# An antibody Fv against a thiamine-binding protein domain, change by change

An asparagine on one of the target's helices sits at the heart of this site, engaged by both CDR-H1 and CDR-H3 of an antibody Fv. The target is a thiamine-binding protein domain-containing protein. All structures and binding effects here are predicted; none is measured.

Target sequence: MVIADIAVMPLRPYKGEEEMYKVVDACIAEIEKSGLKCEIGAMSTTVEGDFDEVFELLKKVHKIPFNLGCERVITVARVDEKAGGLTIDEKLRNHR

Starting Fv: VH: QVQLVQSGAEVKKPGSSVKVSCKASGYTFTDYDISWVRQAPGQGLEWIGGIDPEKGETNYNAKFQGRVTITVDKSTTTAYMELSSLRSEDTAVYFCARTAEINRTYVLNVWGQGTTVTVSS VL: DIQMTQSPSSLSASVGDRVTITCKASQSIGKAVAWYQQKPGKAPKFLIMADGLRFMGVPDRFSGSGSGTDFTLTISSLQPEDFATYFCQQGYSYPLTFGQGTKLEIK

The predicted pose of the binder on its target:
Amino acid sequence: MVIADIAVMPLRPYKGEEEMYKVVDACIAEIEKSGLKCEIGAMSTTVEGDFDEVFELLKKVHKIPFNLGCERVITVARVDEKAGGLTIDEKLRNHR
Amino acid sequence: QVQLVQSGAEVKKPGSSVKVSCKASGYTFTDYDISWVRQAPGQGLEWIGGIDPEKGETNYNAKFQGRVTITVDKSTTTAYMELSSLRSEDTAVYFCARTAEINRTYVLNVWGQGTTVTVSS
Amino acid sequence: DIQMTQSPSSLSASVGDRVTITCKASQSIGKAVAWYQQKPGKAPKFLIMADGLRFMGVPDRFSGSGSGTDFTLTISSLQPEDFATYFCQQGYSYPLTFGQGTKLEIK
Repeated sequence: MVIADIAVMPLRPYKGEEEMYKVVDACIAEIEKSGLKCEIGAMSTTVEGDFDEVFELLKKVHKIPFNLGCERVITVARVDEKAGGLTIDEKLRNHR
Repeated sequence: QVQLVQSGAEVKKPGSSVKVSCKASGYTFTDYDISWVRQAPGQGLEWIGGIDPEKGETNYNAKFQGRVTITVDKSTTTAYMELSSLRSEDTAVYFCARTAEINRTYVLNVWGQGTTVTVSS
Repeated sequence: DIQMTQSPSSLSASVGDRVTITCKASQSIGKAVAWYQQKPGKAPKFLIMADGLRFMGVPDRFSGSGSGTDFTLTISSLQPEDFATYFCQQGYSYPLTFGQGTKLEIK
């Protein structure tokens, strides 16, 4: 089990704030439909899953803006892996 | 610029075969499946099959199973569709299209220009 | 196989009209529908999904809606360039299947 947070930023072409939010919302919807435990934040979405599952999701999510006709996308991901596994609940145990 | 460019029009006799090419450019060829779709004169769109260019795995519409072969050449980023035992009802425009998945939905988000295949005696 | 039944088969409308095209799936497919525009002699172009996601460059007068078996493409203010044939397509499972098309004539 690894934890990742994911932020997708479509860059081009720019079509206005509302349309860009719809593209980002499509990325979030893919994360939600993945079946992985997730938490949507203001700046990123956190997921928990097996290493390969998380990276397959990252690849899919990064491509969604291209599939909708975007020409350039930046995706930022931070991955936290502990030997033997890590969960969101374990990481946050002292704050919840 | 994502593009799919197809080979030129073909005139064929019944019983023969046709092989249509589809050259992809402007994206990583192995990241997307290629589908083939045909449109007979005055008719709608009919999905023939598709191929995963990374794995070479194909999926065919049962209607065409046994007569169609879809292949790829990764080195030239080109997909091919070969239809054998041609009949007059195979007269159509044949399109290749890039298949993408958006929110668990397969879509054909970029199309080739089409290749007219005419089957006549 | 999932059948897509599209209506009407043809439609005449004037510039500025609101136009609605419908598509019905033979089984529930969630929101797994895409819409395409095809002009005479040209390849189809991907327009919009049933959940409202448009391909880049598609004008916002095009909207998509529906879930389950019933799906709708709406053009809110018809323009001369919208004269074309429109197809729905289920993307739920292979084989991919299309509606029979709606020819939109502007008059």

Numbering is sequential along each chain. Binder residues are marked VH or VL, and unmarked ones belong to the target. VH gathers around that asparagine, Asn67, and reaches Glu30 and Lys33 on another helix, while CDR-L2 lies over Leu68, Gly69 and their neighbours. The starting Fv is our first lead.

## VH p.Asp31Gly and VL p.Phe55Asp

VH Asp31 forms a salt bridge with Lys63, and VL Phe55 covers Leu68 and Gly69. The mutant ranks far worse than the start and cannot be placed reliably on the target. Losing the ion pair or putting a carboxylate against leucine could each be responsible.

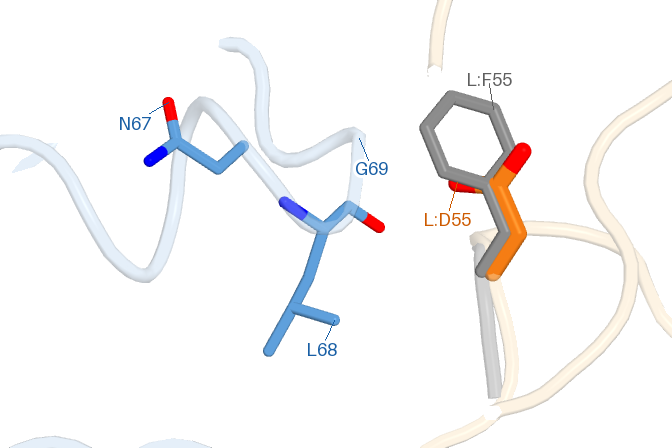
VL p.Phe55Asp overlaid on the lead's pose near Asn67, Leu68 and Gly69, with the old side chain gray, the new one orange and target residues blue. Each close-up shows one of several predicted models, with close polar atoms joined by dashes; only those that persist from model to model count as bonds in the text.

## VH p.Tyr32Gln and VH p.Glu101His

VH Tyr32 rests against Asn67 and hydrogen-bonds to it, while VH Glu101 bonds to it through the main chain. This pair ranks worse. VH Gln32 keeps a hydrogen bond but not the ring's packing, and VH His101 loses the backbone bond and only grazes Lys60. A looser hold on Asn67 is the likely cost.

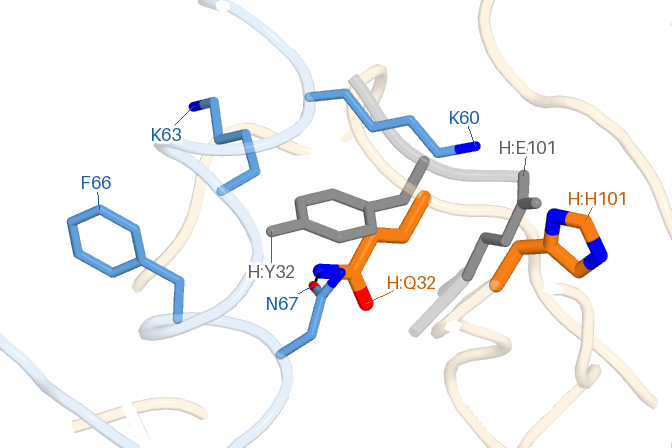
VH p.Tyr32Gln and VH p.Glu101His with Lys60, Lys63, Phe66 and Asn67.

## VH p.Arg104Asp

In CDR-H3, VH Arg104 lies along Lys33 and hydrogen-bonds to its backbone. Reversing the charge leaves the rank about the same, so the change is not kept. VH Asp104 makes a salt bridge with Lys33, apparently an even trade, and VL Met56 shifts its contact from Lys15 to Tyr14.

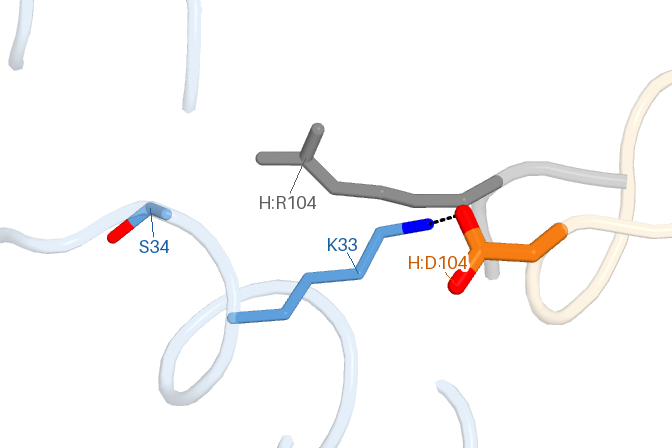
VH p.Arg104Asp beside Lys33 and Ser34.

## VH p.Asn103His

VH Asn103 meets the target only through a backbone hydrogen bond to Glu30. With histidine, the mutant ranks better and becomes the current lead. VH His103 keeps that bond, adds one to the backbone of Ala26, and settles against Ala26, Ala29, Glu30 and Lys33. Its flat, polar ring probably suits a helix face where small alanines leave room between charged side chains.

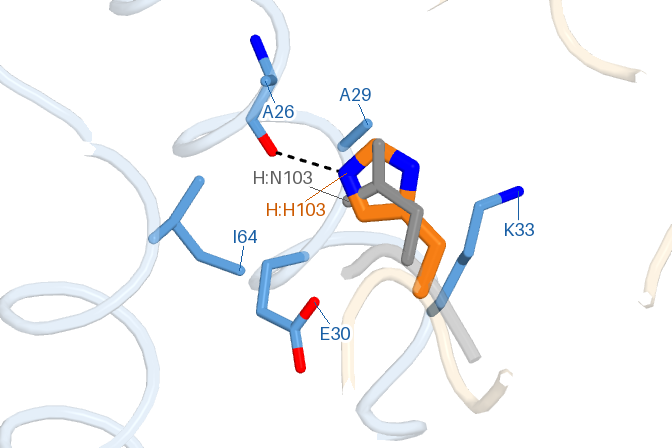
VH p.Asn103His with Ala26, Ala29, Glu30 and Lys33.

## VL p.Phe55Met and VL p.Met56Trp

VL Phe55 covers Leu68 and Gly69; VL Met56 touches Pro13 and Gly69 and shares a main-chain hydrogen bond with Leu68. Changed together, they rank far worse, with no dependable binding geometry. Methionine may replace the flat ring poorly, or tryptophan may crowd the target's loops.

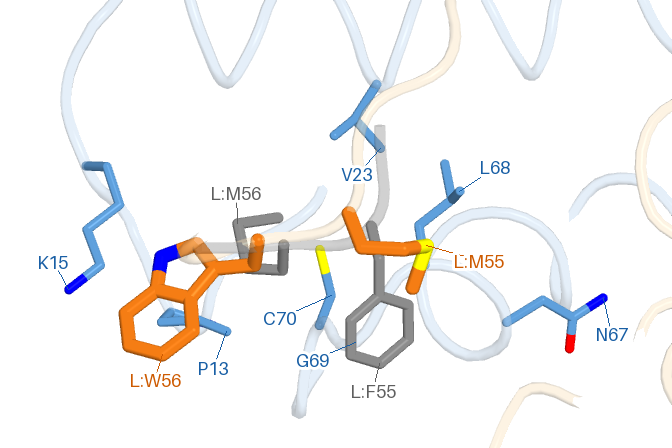
VL p.Phe55Met and VL p.Met56Trp overlaid on the lead's pose near Pro13, Lys15, Leu68 and Gly69.

## VL p.Lys31Glu and VL p.Met56Leu

VL Lys31, in CDR-L1, has no stable contact, and VL Met56 sits against Pro13 and Gly69. The mutant ranks better, and both changes pass into the current lead. VL Glu31 forms a salt bridge with Lys33, while VL Leu56 keeps methionine's contacts, including the Leu68 backbone bond, and adds Lys15, Glu19 and Cys70. The gain may come from charge pairing, fuller packing or both.

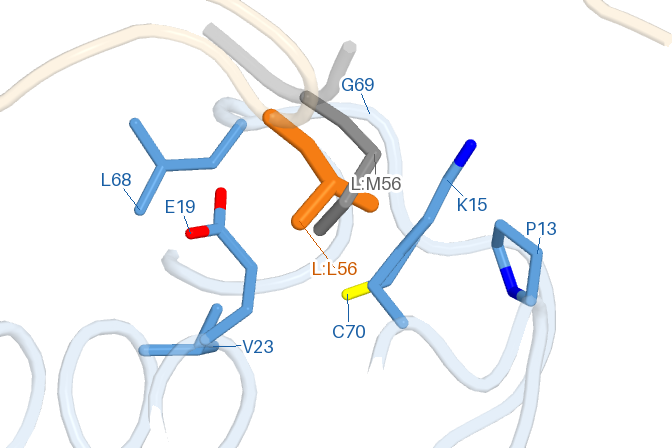
VL p.Met56Leu among Pro13, Lys15, Glu19, Leu68, Gly69 and Cys70.

## VH p.Asp31Ala and VL p.Leu56Gln

VH Asp31 leans on Lys63 and pairs with its charge, while VL Leu56 fills the space between the Pro13 and Gly69 loops. The result ranks far worse. VH Ala31 hardly reaches Lys63, and VL Gln56 keeps the backbone bond but gives up Lys15, Glu19 and Cys70. Both the missing salt bridge and a polar amide in place of leucine plausibly hurt.

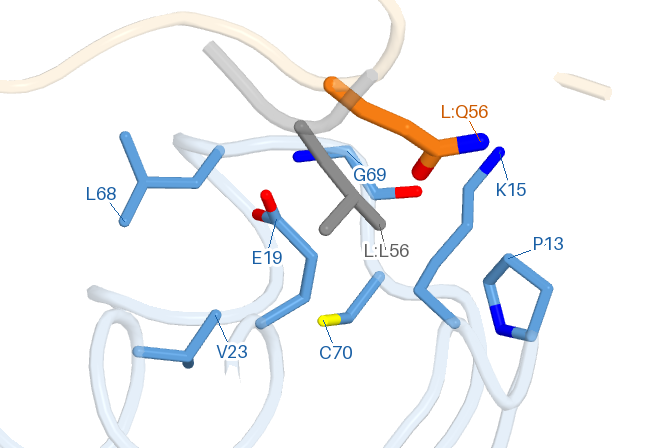
VL p.Leu56Gln with Pro13, Lys15, Glu19, Gly69 and Cys70.

## VH p.His103Asn and VH p.Arg104Asp

VH His103 spans the helix from Ala26 to Lys33, whereas VH Arg104 now only brushes Lys33. This mutant ranks worse. VH Asn103 bonds to Glu30 and touches Lys33 but loses both alanines, and VH Asp104 finds no lasting partner. New contacts from VH Ile102 to Leu68 and VL Leu56 to Met20 do not compensate. Since the aspartate was neutral earlier, losing histidine is the likelier cause.

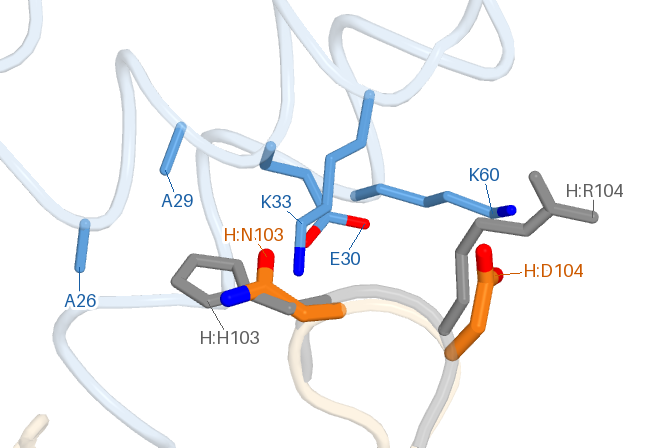
VH p.His103Asn and VH p.Arg104Asp with Ala26, Ala29, Glu30 and Lys33.

## VH p.Arg98Ser and VL p.Leu56Lys

VH Arg98, at the base of CDR-H3, skims Phe66 and Asn67; VL Leu56 contacts Pro13, Lys15, Glu19, Gly69 and Cys70. The combination ranks worse. VH Ser98 has no stable contact, and VL Lys56 reaches Tyr14 and forms a salt bridge with Glu71 but retains only Gly69 from leucine's packing. The new ion pair seems not to repay the combined losses.

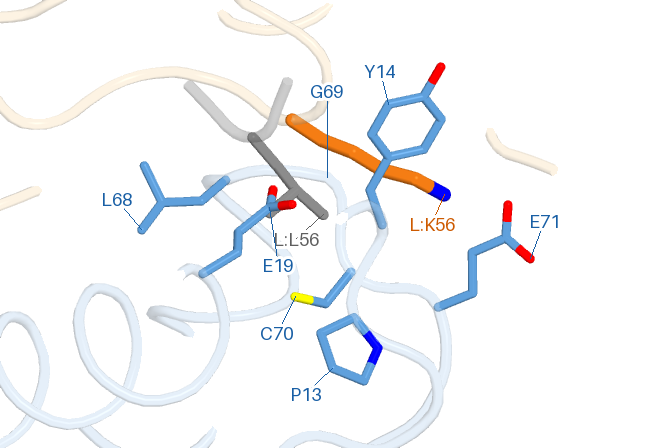
VL p.Leu56Lys with Pro13, Tyr14, Gly69 and Glu71.

## VH p.Ile102Tyr and VL p.Phe55Leu

VH Ile102 nestles against Ile64 and Asn67, and VL Phe55 against Leu68 and Gly69. Replacing both gives a mutant that ranks far worse and has no trustworthy placement. Tyrosine may be too bulky for the helix surface, or leucine too small to stand in for the ring.

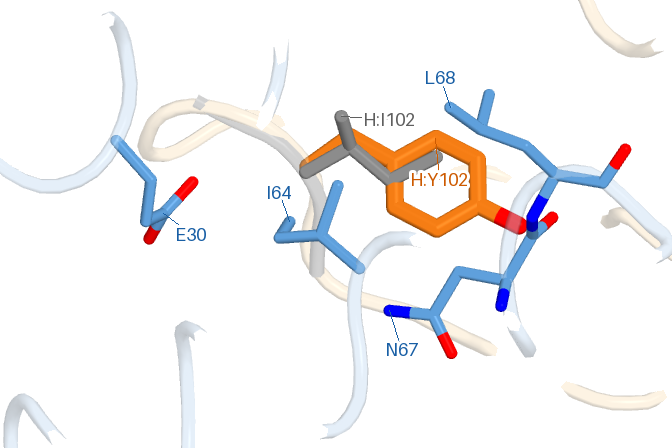
VH p.Ile102Tyr overlaid on the lead's pose near Glu30, Ile64, Asn67 and Leu68.

## VL p.Leu53Val

VL Leu53 bridges Ala26 and Leu68, which lie on different helices. Shortened to valine, it ranks far worse, and the model settles on no clear complex. Valine's shorter, β-branched side chain may fit poorly among its present neighbours, though there are no contacts to confirm this.

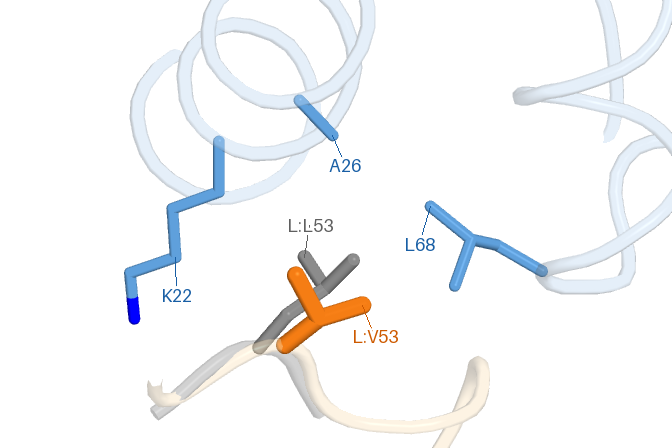
VL p.Leu53Val overlaid on the lead's pose near Lys22, Ala26 and Leu68.

## VH p.Tyr32Asp and VL p.Leu56Met

VH Tyr32 gives Asn67 both packing and a hydrogen bond, and VL Leu56 lies between the target's loops. The mutant ranks worse than the current lead. VH Asp32 scarcely meets Asn67, and VL Met56 loses Pro13, Glu19 and Cys70. The VH Glu101 bond to Asn67 and the packing of VH Asp31 against Lys63 also go, suggesting that the disturbance spreads.

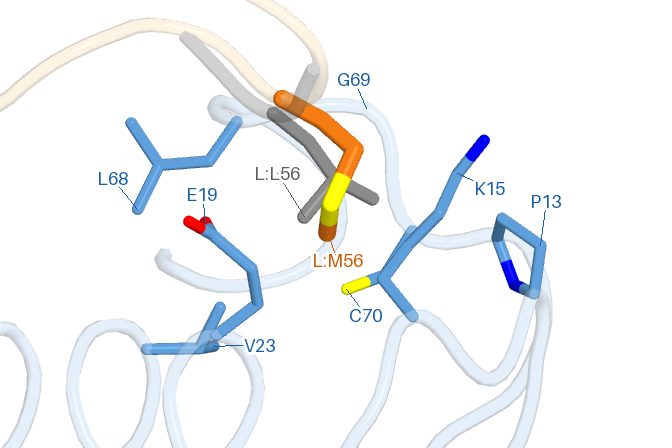
VL p.Leu56Met with Pro13, Lys15, Glu19, Gly69 and Cys70.

## VH p.Asp31Tyr and VH p.Ile102Asn

VH Asp31 pairs with Lys63, and VH Ile102 rests on Ile64 and Asn67. These changes rank far worse. VH Tyr31 touches Lys63 without a salt bridge, while VH Asn102 keeps Ile64 and hydrogen-bonds to Asn67; the VH Glu101 backbone bond disappears. The new polar contact probably cannot replace the lost charge and hydrophobic surface.

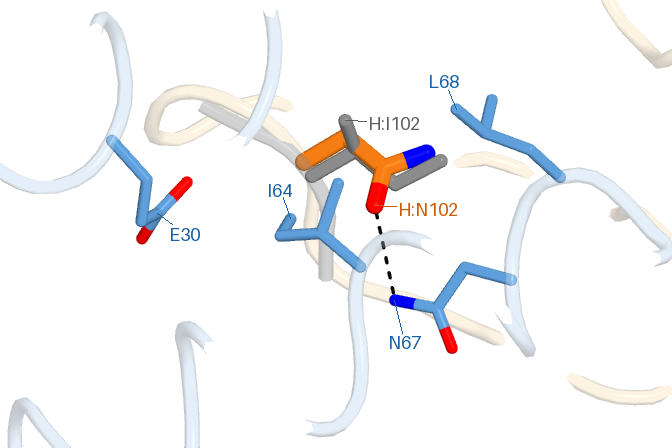
VH p.Ile102Asn with Glu30, Ile64, Asn67 and Leu68.

## VH p.Arg98Ser and VL p.Leu56Ile

VH Arg98 lightly touches Phe66 and Asn67, and VL Leu56 reaches from Pro13 to Cys70. Together the changes rank worse. VL Ile56 keeps most of leucine's contacts, trading Cys70 for Leu68, while VH Ser98 holds none and VH Asp31 loses its packing against Lys63. Both serine mutants fall behind, hinting that the arginine supports the VH loops, but neither isolates it.

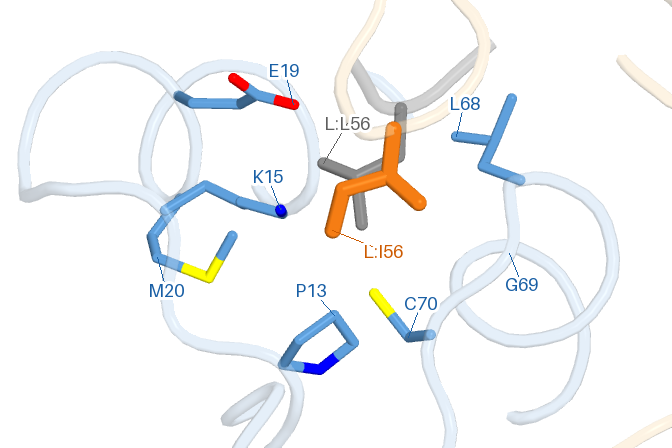
VL p.Leu56Ile with Pro13, Lys15, Glu19, Leu68, Gly69 and Cys70.

## VL p.Glu31Tyr and VL p.Phe55Met

VL Glu31 pairs with Lys33, and VL Phe55 lies over Leu68 and Gly69. This mutant ranks far worse, and its position on the target is unresolved. Every mutant lacking VL Phe55 behaves this way, which points to the ring, although each carries a second change, here one that removes a salt bridge partner.

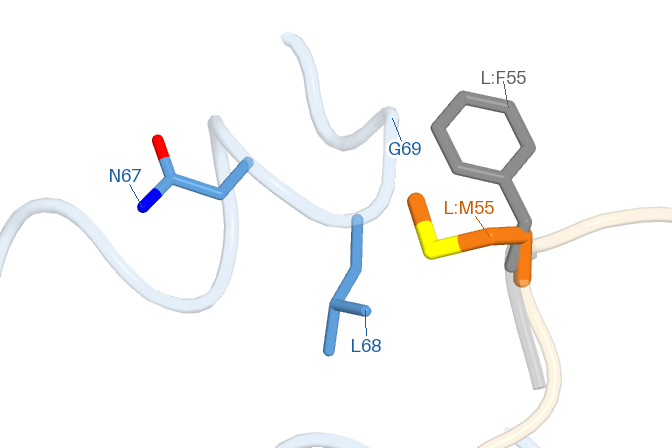
VL p.Phe55Met overlaid on the lead's pose near Asn67, Leu68 and Gly69.

## VH p.Val107Leu and VL p.Leu53Val

VH Val107, in CDR-H3, has no regular contact with the target, while VL Leu53 touches Ala26 and Leu68. The pair ranks better and becomes the current lead. VL Val53 keeps both contacts and VH Ile102 gains Leu68, yet VH Leu107 still stays off the target.

Since the valine alone ranks far worse, VH Leu107 makes the difference in this setting. Its target contacts do not explain why; perhaps the larger side chain makes up for the smaller one where CDR-H3 meets VL.

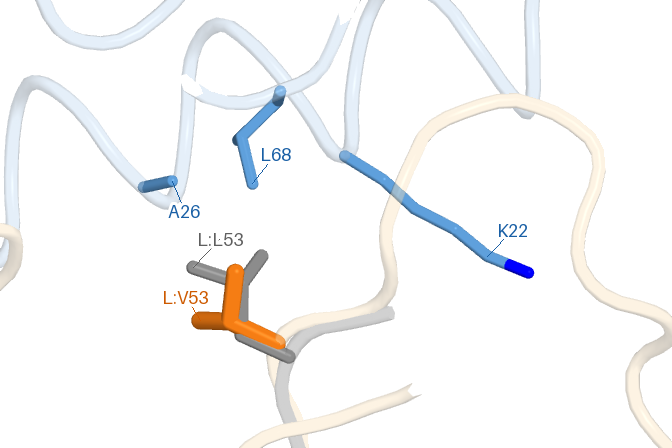
VL p.Leu53Val with Lys22, Ala26 and Leu68.

## The resulting Fv

The best design carries VH p.Asn103His, VH p.Val107Leu, VL p.Lys31Glu, VL p.Leu53Val and VL p.Met56Leu. It ranks far better than the start, and its interface is predicted with confidence.

Final Fv: VH: QVQLVQSGAEVKKPGSSVKVSCKASGYTFTDYDISWVRQAPGQGLEWIGGIDPEKGETNYNAKFQGRVTITVDKSTTTAYMELSSLRSEDTAVYFCARTAEIHRTYLLNVWGQGTTVTVSS VL: DIQMTQSPSSLSASVGDRVTITCKASQSIGEAVAWYQQKPGKAPKFLIMADGVRFLGVPDRFSGSGSGTDFTLTISSLQPEDFATYFCQQGYSYPLTFGQGTKLEIK

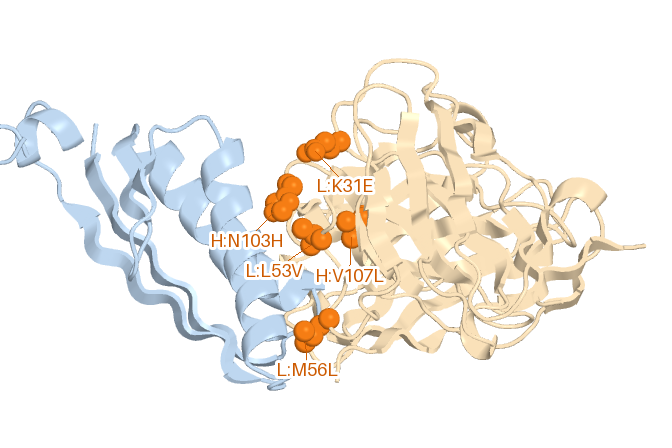
The whole final complex, with the target pale blue, the binder pale orange and side chains that differ from the start as orange spheres.

## What this target wants from a binder

The predictions favor enclosing Asn67 with both packing and hydrogen bonds. VH Tyr32, VH Ala100 and the aliphatic VH Ile102 supply the packing, and VH Tyr32, VH Asn109 and the VH Glu101 backbone supply the bonds. On the helix from Ala26 to Lys33, the polar ring of VH His103 is the clearest single gain.

Around Leu68 and Gly69, they favor hydrophobic side chains: an aromatic ring at VL 55 and leucine at VL 56, judging from paired changes. VL 53 takes leucine, or valine when VH Leu107 accompanies it. Acidic residues suit the surrounding lysines, with VH Asp31 meeting Lys63, VL Glu31 meeting Lys33 and, in the final model, VH Glu101 and VL Asp60 meeting Lys60 and Lys22.

The predictions argue against removing VL Phe55, VH Tyr32, VH Asp31 or VH Arg98, against polar or very bulky residues at VH 102 and VL 56, and against shortening VL 53 alone. A new salt bridge that comes at the expense of packing brings no predicted advantage in these mutants.